# Editing a helical minibinder against flavodoxin

The starting design is a 63-residue, three-helix minibinder that sits against the loops of a Fusobacteriaceae flavodoxin.

Target: MNIGVFYGSTTGVTEQVAEKLGSLLDAKVFHAGDIEKISEFDTAILATSTWGIGDIQDDWIGPLEKLKSLNLTGKKIGIVGVGDQEAFSSSFVNGMRDLYVAATEANATIVGSTSTDGYSFDESTAIENGKFIGLVIDESNQSNLTDERIEKWVVNFK

Starting binder: DIEAIVRGLPSGEPNPDMIEKAEEALEKLEKYKEEDPERYEKFRKEAIRALEVAEKRLEERLR

Predicted structure:
């Protein structure tokens, strides 16, 4: 399977998650600024943290518009969100929604939804049909679960 | 731009500057209290929560 991982990161946490995914999947890892390269891959993973009150991480602002303009028909996209369920419980991982909308506007198929079991938060826009639209990581409150969550999730891409 | 004030809050990635960023957001939000009271109150509430959580985490690390 030909996989690319695209991330935006401010403090390096989301970058580290993207690099671990790349190692486990033997995938190429790119900064979000290289989003045009997504057309080269059958499957892509898009990774962002959430900033402020539910905003996608800054590196994604320009690339989101580019992503929306692409034609990704027939491609599969997994989404990874990094959030803080305690401090920003009412907008937990909302940045994932922006990736979901952009990928859907580009006609991609979203894959890799996960259970909300094991998280405690008030609201999130990253939920469809009772499940997160992708992989959810919380390094502020649940860092001991990160490796396990990633390792379980990558099975969806093998 | 009131939304720009809160975009600096480190929501998803652990950030040692979270207390400072939350305090800056609270200070900057004050100029919107009369101009946009609905978003002022919403964003102020969220910034206060972020500050309280960050202060709690700092106290826990110092014990």
């Amino acid at each position: 399977m030909n996989i690319g991982v695209f991330y935006g990161s401010t403090t390096g946490v989301t970058e580290q998650v993207a690099e671990k995914l790349g190692s486990l999947l033997d995938a190429k890892v790119f900064h979000a600024g290289d989003i045009e390269k997504i057309s080269e891959f059958d499957t892509a993973i898009l990774a962002t943290s959430t900033w402020g009150i539910g905003d996608i991480q800054d590196d994604w602002i320009g690339p989101l518009e580019k992503l929306k303009s692409l034609n990704l028909t027939g491609k599969k996209i997994g989404i990874v969100g990094v959030g803080d369920q305690e401090a920003f419980s009412s907008s937990f991982v909302n940045g994932m929604r922006d990736l979901y909308v952009a990928a859907t506007e580009a006609n991609a198929t979203i894959v890799g939804s996960t259970s909300t079991d094991g998280y405690s938060f008030d609201e999130s826009t990253a939920i469809e049909n009772g499940k997160f639209i992708g992989l959810v990581i919380d390094e502020s409150n649940q860092s001991n679960l990160t490796d396990e969550r990633i390792e379980k999730w990558v099975v969806n891409f093998k | 731009d009131i939304e720009a004030i809160v975009r600096g809050l480190p929501s998803g990635e652990p950030n040692p500057d979270m207390i400072e960023k939350a305090e800056e957001a609270l200070e900057k939000l004050e100029k919107y209290k009369e101009e946009d009271p609905e978003r002022y109150e919403k964003f102020r509430k969220e910034a206060i929560r972020a500050l309280e959580v960050a202060e709690k985490r700092l106290e826990e690390r110092l014990r």

The loop after the binder's first helix runs along target Thr50, Trp51 and Gly52 and points Glu13 toward target Thr11 and Thr14. The third helix covers target Ile53 and Phe88, then presents basic side chains to target Asp84, Glu86 and Asp122. All structures and changes in binding here come from computation, not measurement.

Each candidate carries edits to the best binder so far, called the parent sequence.

## Gly8Tyr + Lys56His

With these edits, the binder is predicted to grip the target worse. In the parent, Gly8 grazes target Trp51 and Lys56 forms a salt bridge with target Glu86. The candidate has no reliable pose, but tyrosine may crowd the interface, and a mostly neutral histidine would weaken the bridge.

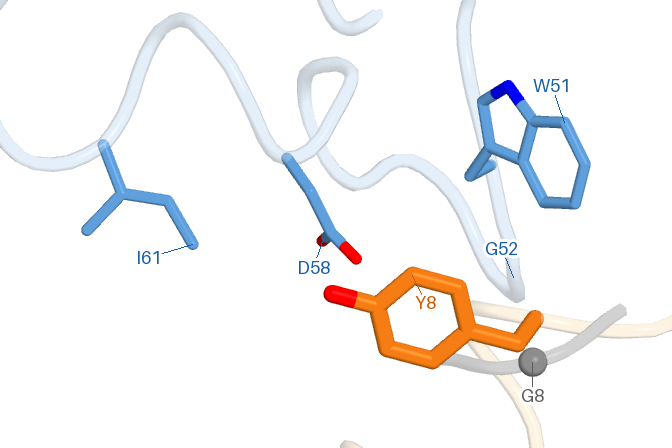
Gly8Tyr laid onto the parent's pose, with the old residue gray, the new one orange, and target Trp51, Gly52, Asp58 and Ile61 blue. These views use one predicted model apiece and draw its polar contacts as dashes; the text follows the consensus of the predictions, so the two can differ.

## Ser11Asn + Pro14His

This candidate is expected to bind about as tightly as the parent sequence, which stays. Like serine, Asn11 lies against target Trp51 and Phe88. His14 trades proline's packing against target Glu139 and Ser140 for a backbone hydrogen bond to target Thr11. Binder Glu13 gains a bond to target Thr14's backbone while binder Gly12 loses its bond to target Thr50, so the changes may cancel.

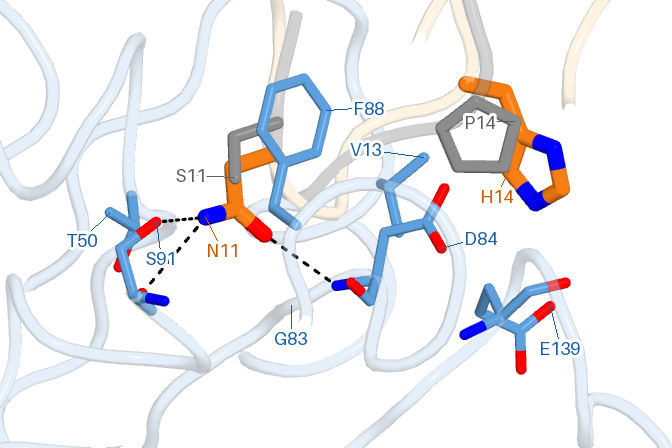
Ser11Asn + Pro14His near target Val13, Thr50, Asp84, Phe88 and Glu139.

## Gly8Val

Modelled binding by the Gly8Val variant resembles the parent's, and the edit is dropped. Valine only brushes target Trp51, as glycine does, so its extra carbons apparently find little to cover. Binder Ser11 loses its hydrogen bond to target Thr50 at no evident cost.

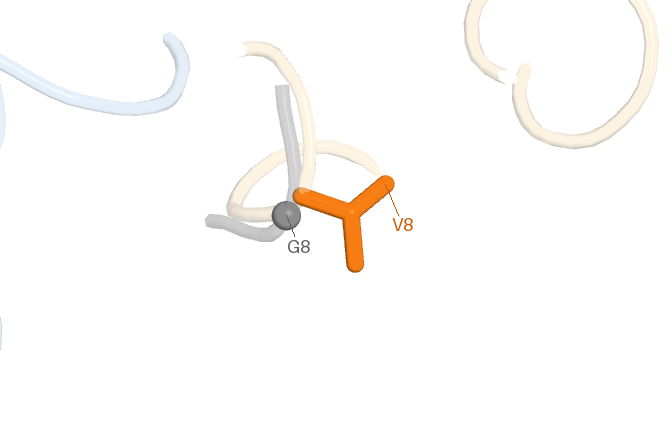
Gly8Val, with no target residue near enough to be drawn.

## Val53Glu + Arg57Lys

With this pair, the predicted grip is worse, and no dependable pose emerges. The parent's Val53 rests on target Glu86 and Ala87, while its Arg57 bridges target Asp84 and Glu86 and hydrogen-bonds to target Asn141. Glutamate is probably repelled by this acidic patch, and lysine may not span arginine's partners.

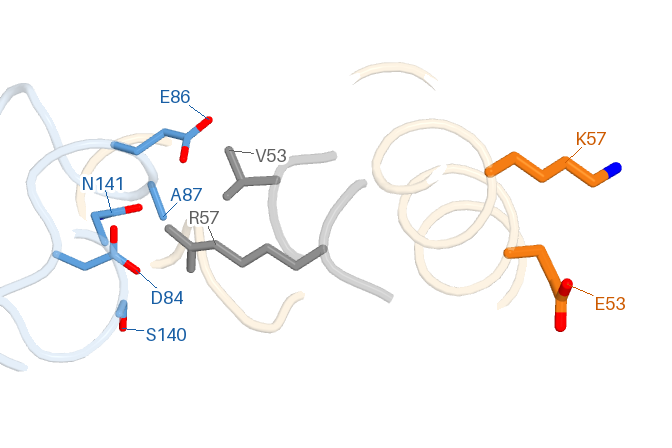
Val53Glu + Arg57Lys laid onto the parent's pose, near target Asp84, Glu86, Ala87 and Asn141.

## Pro14Gln + Val53Phe

Here the binder is expected to bind less tightly. Its placement is uncertain, so I can only infer why. Losing Pro14 may loosen the binder's loop beside target Glu139 and Ser140, and phenylalanine may be too large for valine's seat on target Glu86 and Ala87.

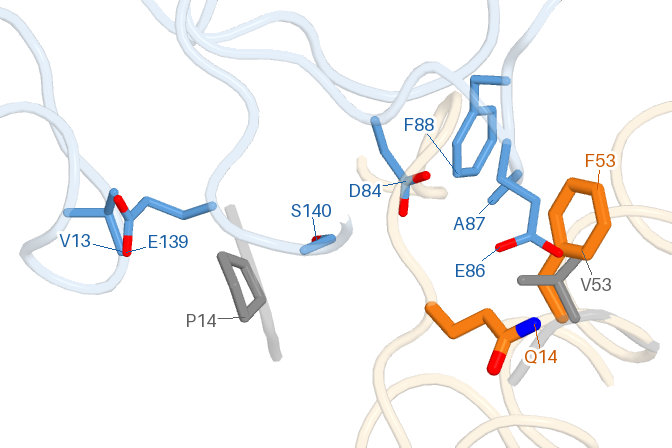
Pro14Gln + Val53Phe laid onto the parent's pose, near target Glu86, Ala87, Glu139 and Ser140.

## Ser11Ala

Predicted binding by the Ser11Ala variant surpasses the parent's, and it becomes the parent sequence. Alanine gives up serine's hydrogen bond to the backbone of target Thr50 and packs against that residue instead. It still touches target Trp51 and Phe88 and keeps the backbone bond to target Asp84. Burying a hydroxyl means stripping away its water, so a methyl group may simply be cheaper between these rings.

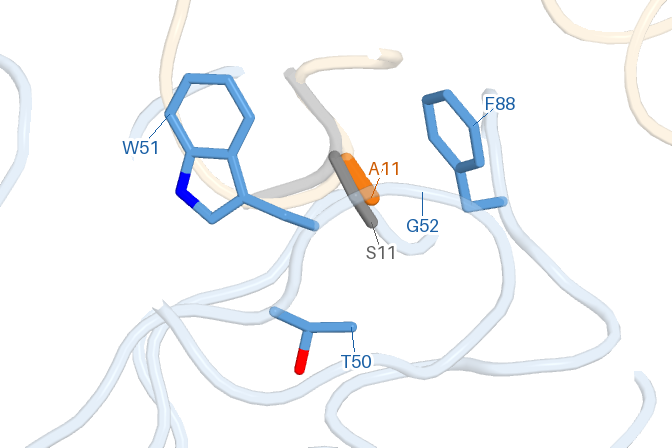
Ser11Ala among target Thr50, Trp51, Gly52 and Phe88.

## Arg7His + Glu46Tyr + Arg49Met

With these edits, the binder's computed grip is far worse. In the parent, Arg7 and Arg49 form salt bridges with target Asp55 and Asp122 respectively, and Glu46 leans on target Ile53. The candidate cannot be placed reliably. Removing both arginines from an acidic interface is a plausible cause, though tyrosine may contribute.

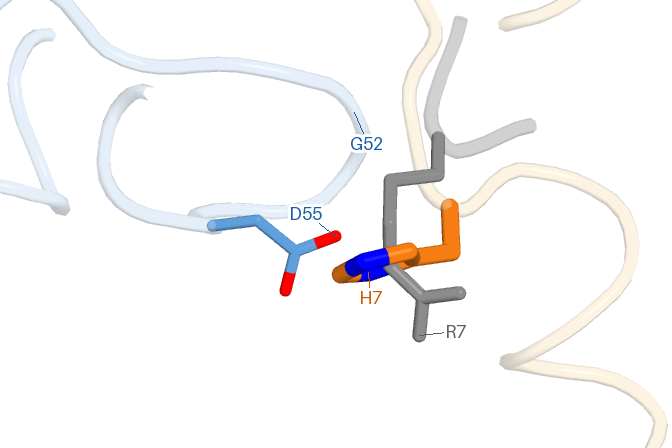
Arg7His beside target Gly52 and Asp55.

## Phe43Trp + Lys56Gln

This pair is expected to make binding much less tight, and it yields no trustworthy pose. Tryptophan may not fit where binder Phe43 meets target Ile53, and neutral glutamine cannot reproduce lysine's salt bridge to target Glu86.

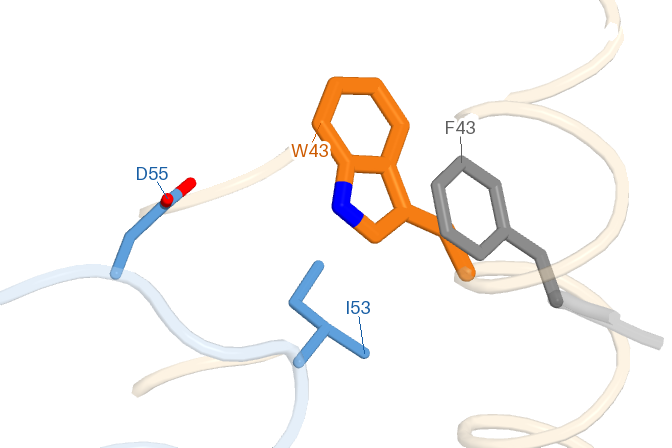
Phe43Trp beside target Ile53 and Asp55.

## Leu9Phe + Ala50Thr

Modelled binding by this variant trails the parent's by a wide margin. Binder Leu9 and Ala50 both lie against target Phe88, and Leu9 shares a backbone hydrogen bond with target Gly52. The new contacts are unresolved, but enlarging both residues could overfill the space around that ring.

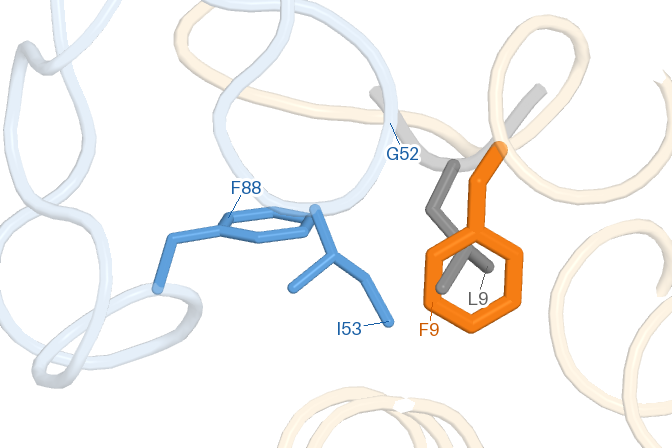
Leu9Phe near target Gly52, Ile53 and Phe88.

## Glu46Leu + Arg57Gly

With these edits, the binder is predicted to grip far worse, and its position is unsettled. Glycine has no side chain to replace arginine's links to target Asp84, Glu86 and Asn141, and it tends to weaken helices. Leucine, replacing the glutamate against target Ile53, may share the blame.

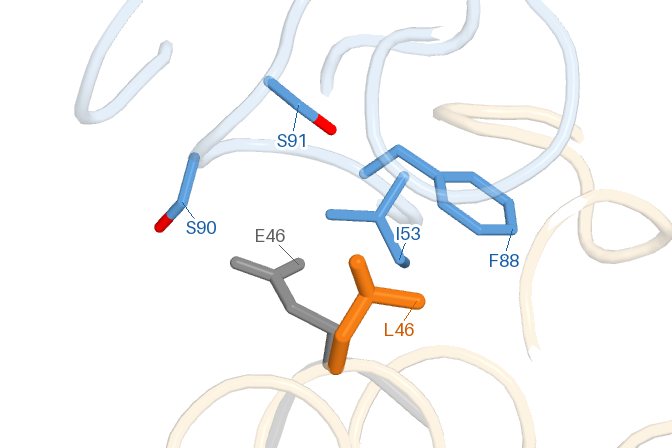
Glu46Leu laid onto the parent's pose, near target Ile53, Phe88, Ser90 and Ser91.

## Glu46Ile

With Glu46Ile alone, the binder is expected to bind much less tightly. Glutamate touches target Ile53, seemingly a good neighbour for a hydrophobic replacement. No convincing pose emerges, and the parent's contacts do not explain the loss.

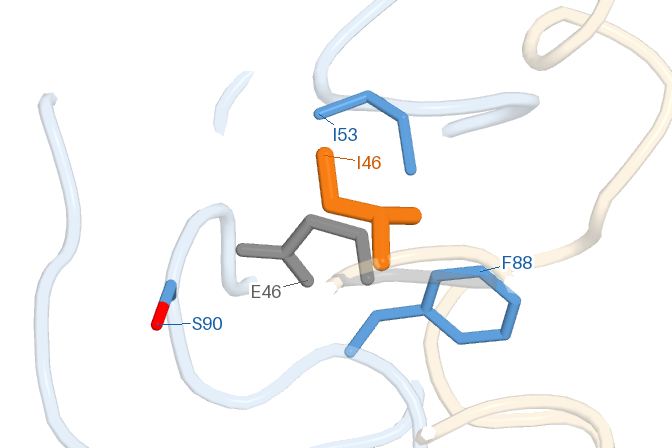
Glu46Ile laid onto the parent's pose, near target Ile53, Phe88 and Ser90.

## Ala11Met + Arg49Ile + Lys56Arg

Computed binding by this variant falls far behind the parent's, without a reliable pose. Methionine may overfill alanine's niche among target Thr50, Trp51 and Phe88, and isoleucine cannot keep Arg49's bridge to target Asp122. Binder Arg56 preserves the charge facing target Glu86, but its own effect cannot be separated.

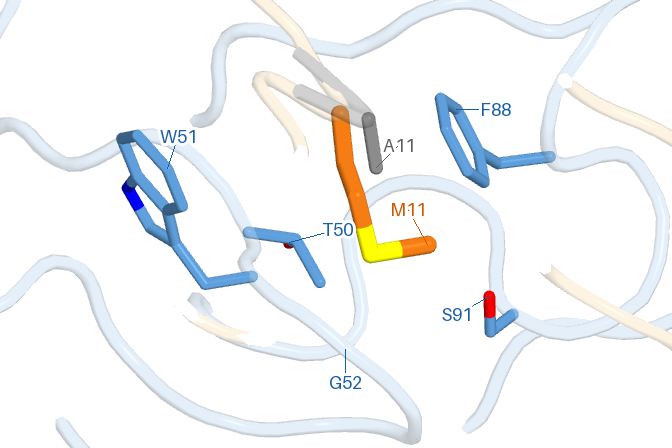
Ala11Met among target Thr50, Trp51, Gly52, Phe88 and Ser91.

## Pro10Val + Glu13Trp

With this pair, the modelled grip is far worse and the placement doubtful. The parent's Pro10 rests on target Trp51, and its Glu13 hydrogen-bonds to target Thr11, Thr14 and Ser49. A bulky indole cannot accept those bonds as a carboxylate does, and valine may relax a loop that proline holds in shape.

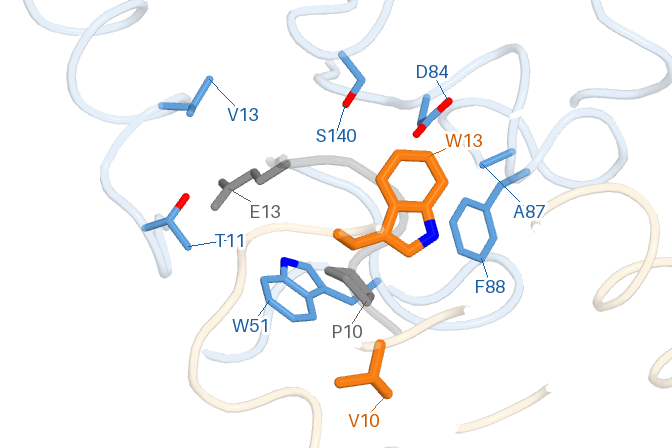
Pro10Val + Glu13Trp laid onto the parent's pose, near target Thr11, Val13, Trp51 and Phe88.

## Met18Leu + Lys56Arg

With these edits, the binder is expected to bind far more tightly, and both enter the parent sequence. The partners are unchanged: Leu18 takes over methionine's contact with target Phe88, and Arg56 keeps the salt bridge to target Glu86. Leucine has less flexibility to lose, and arginine can engage a carboxylate more broadly. Either could help, although the contacts do not account for so large a gain.

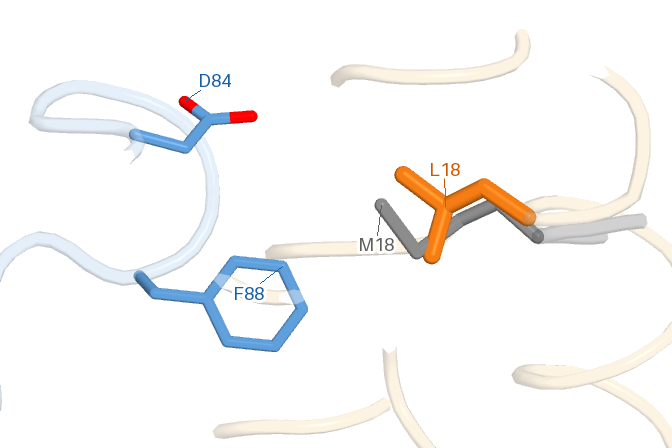
Met18Leu beside target Asp84 and Phe88.

## Glu46Ile + Ile48Lys + Arg49Lys

Predicted binding by this variant surpasses the parent's, and all three edits are carried forward. Ile46 lies on target Ile53 as glutamate does, and binder position 48 has no lasting contact either way. Lys49 only skims target Glu86 and Ala87, giving up arginine's bonds to target Asp122 and the Glu86 backbone.

Elsewhere, binder Glu13 gains hydrogen bonds to target Ser9 and the Thr10 backbone while losing the Thr11 side chain. Binder Val6 leaves target Ile53, and binder Arg7 trades a backbone bond with target Gly52 for packing against target Asp55. Reseating Glu13 may be what helps. Since Glu46Ile alone fares badly in an earlier parent, its effect appears to depend on the surrounding sequence.

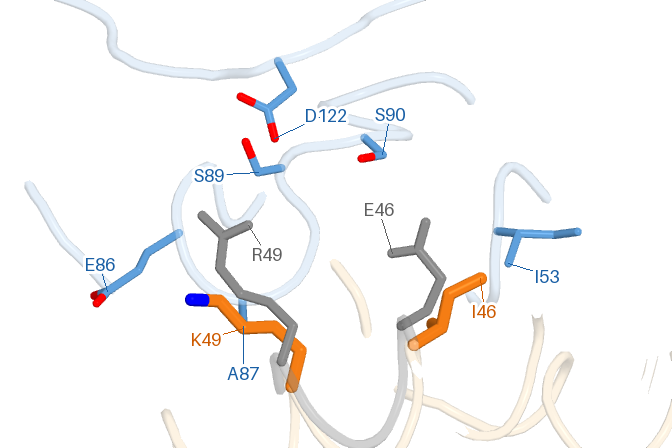
Glu46Ile + Arg49Lys near target Ile53, Glu86, Ala87 and Asp122.

## Asn15Asp + Asp36Glu

With this pair, the binder is predicted to grip worse. Asp15 loses asparagine's light touch on target Thr11 and Trp51, while binder position 36 stays out of contact. Binder Glu13 and Pro14 lose hydrogen bonds to target Val13 and Thr11 respectively, though each gains another contact. An extra negative charge near Glu13 may unsettle the binder's loop.

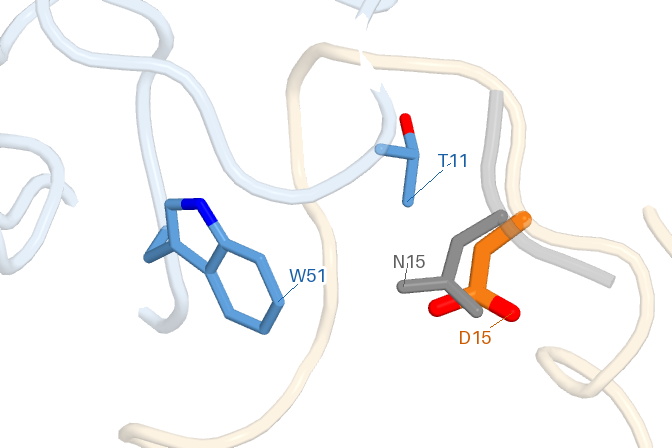
Asn15Asp beside target Thr11 and Trp51.

## Glu13Asp + Asn15Asp

This candidate is expected to bind much less tightly. The parent's Glu13 hydrogen-bonds to target Ser9 and Thr14 and to the target backbone at Thr10, Thr11, Val13 and Thr14. Asp13 bonds only to target Thr11, packing there and on target Val13, so it is probably too short to reach in. Binder Asp15 again lacks steady contact and may add to the loss.

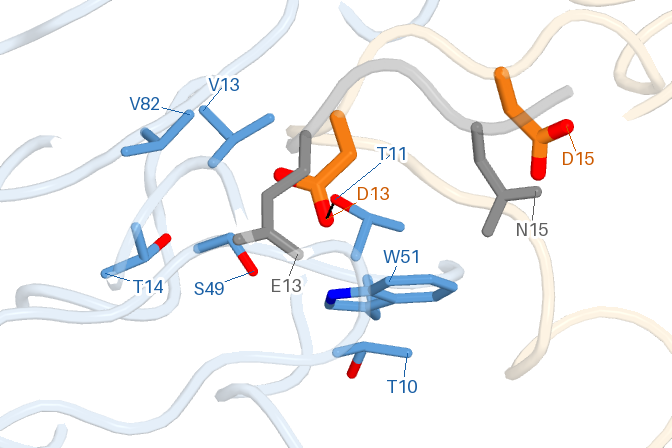
Glu13Asp + Asn15Asp near target Thr10, Thr11, Val13, Thr14, Ser49 and Trp51.

## Lys28Glu + Phe43Tyr

Computed binding by this variant resembles the parent's, so neither edit is kept. Binder position 28 stays off the target, and Tyr43 meets target Ile53 as phenylalanine does. The added hydroxyl appears to find no partner.

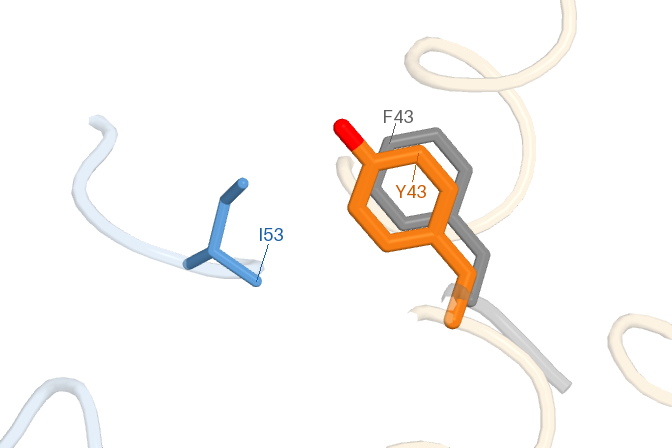
Phe43Tyr beside target Ile53.

## Glu3Asn + Phe43Tyr + Ala47Val

With these edits, the predicted grip is about the same, and the parent sequence stands. Binder positions 3 and 47 make no persistent contact before or after, and Tyr43 again covers target Ile53. Contacts come and go around binder Val6, Glu13 and Pro14, apparently balancing out.

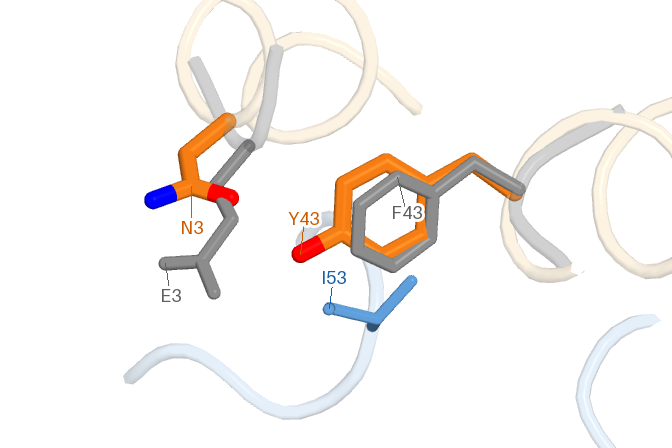
Glu3Asn + Phe43Tyr, shown with target Ile53.

## The resulting binder

The best design carries Ser11Ala + Met18Leu + Glu46Ile + Ile48Lys + Arg49Lys + Lys56Arg. Its interface is modelled with confidence, and it is predicted to bind far better than the starting design.

Final binder: DIEAIVRGLPAGEPNPDLIEKAEEALEKLEKYKEEDPERYEKFRKIAKKALEVAERRLEERLR

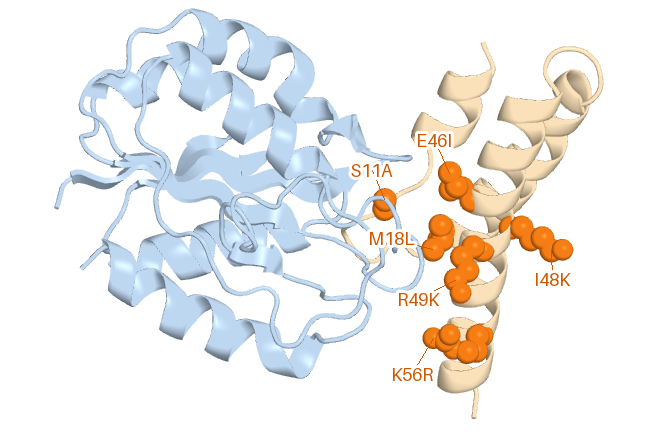
The whole final complex, with the target pale blue, the binder pale orange and side chains that differ from the start as orange spheres.

## What this flavodoxin wants from a binder

The predictions favor a binder loop whose backbone, at positions 9 to 12, pairs with target Thr50, Gly52 and Asp84, with Pro10 against target Trp51. Alanine does best at binder position 11, although asparagine is tolerated alongside another edit. Binder position 13 appears to need glutamate's length and carboxylate to reach the amides and hydroxyls of target residues 9 to 14.

Around that loop, the favored binder places Leu9, Leu18 and Ala50 against target Phe88, and phenylalanine or tyrosine at position 43 against target Ile53. Positive charges answer the acids: binder Arg7 faces target Asp55, while binder Arg56 and Arg57 face the target's Asp84 and Glu86 patch, with the binder's compact Val53 alongside. The bridge to target Asp122 can be spared, at least with lysine at binder position 49.

The predictions argue against adding much bulk at binder positions 9, 11, 50 and 53, replacing Glu13, putting acids at 15 or 53, and removing the interface's positive charges. These warnings come from combined edits, so each is an inference. Binder Ile46 is favored only in the company of other edits and should be reassessed in any new sequence.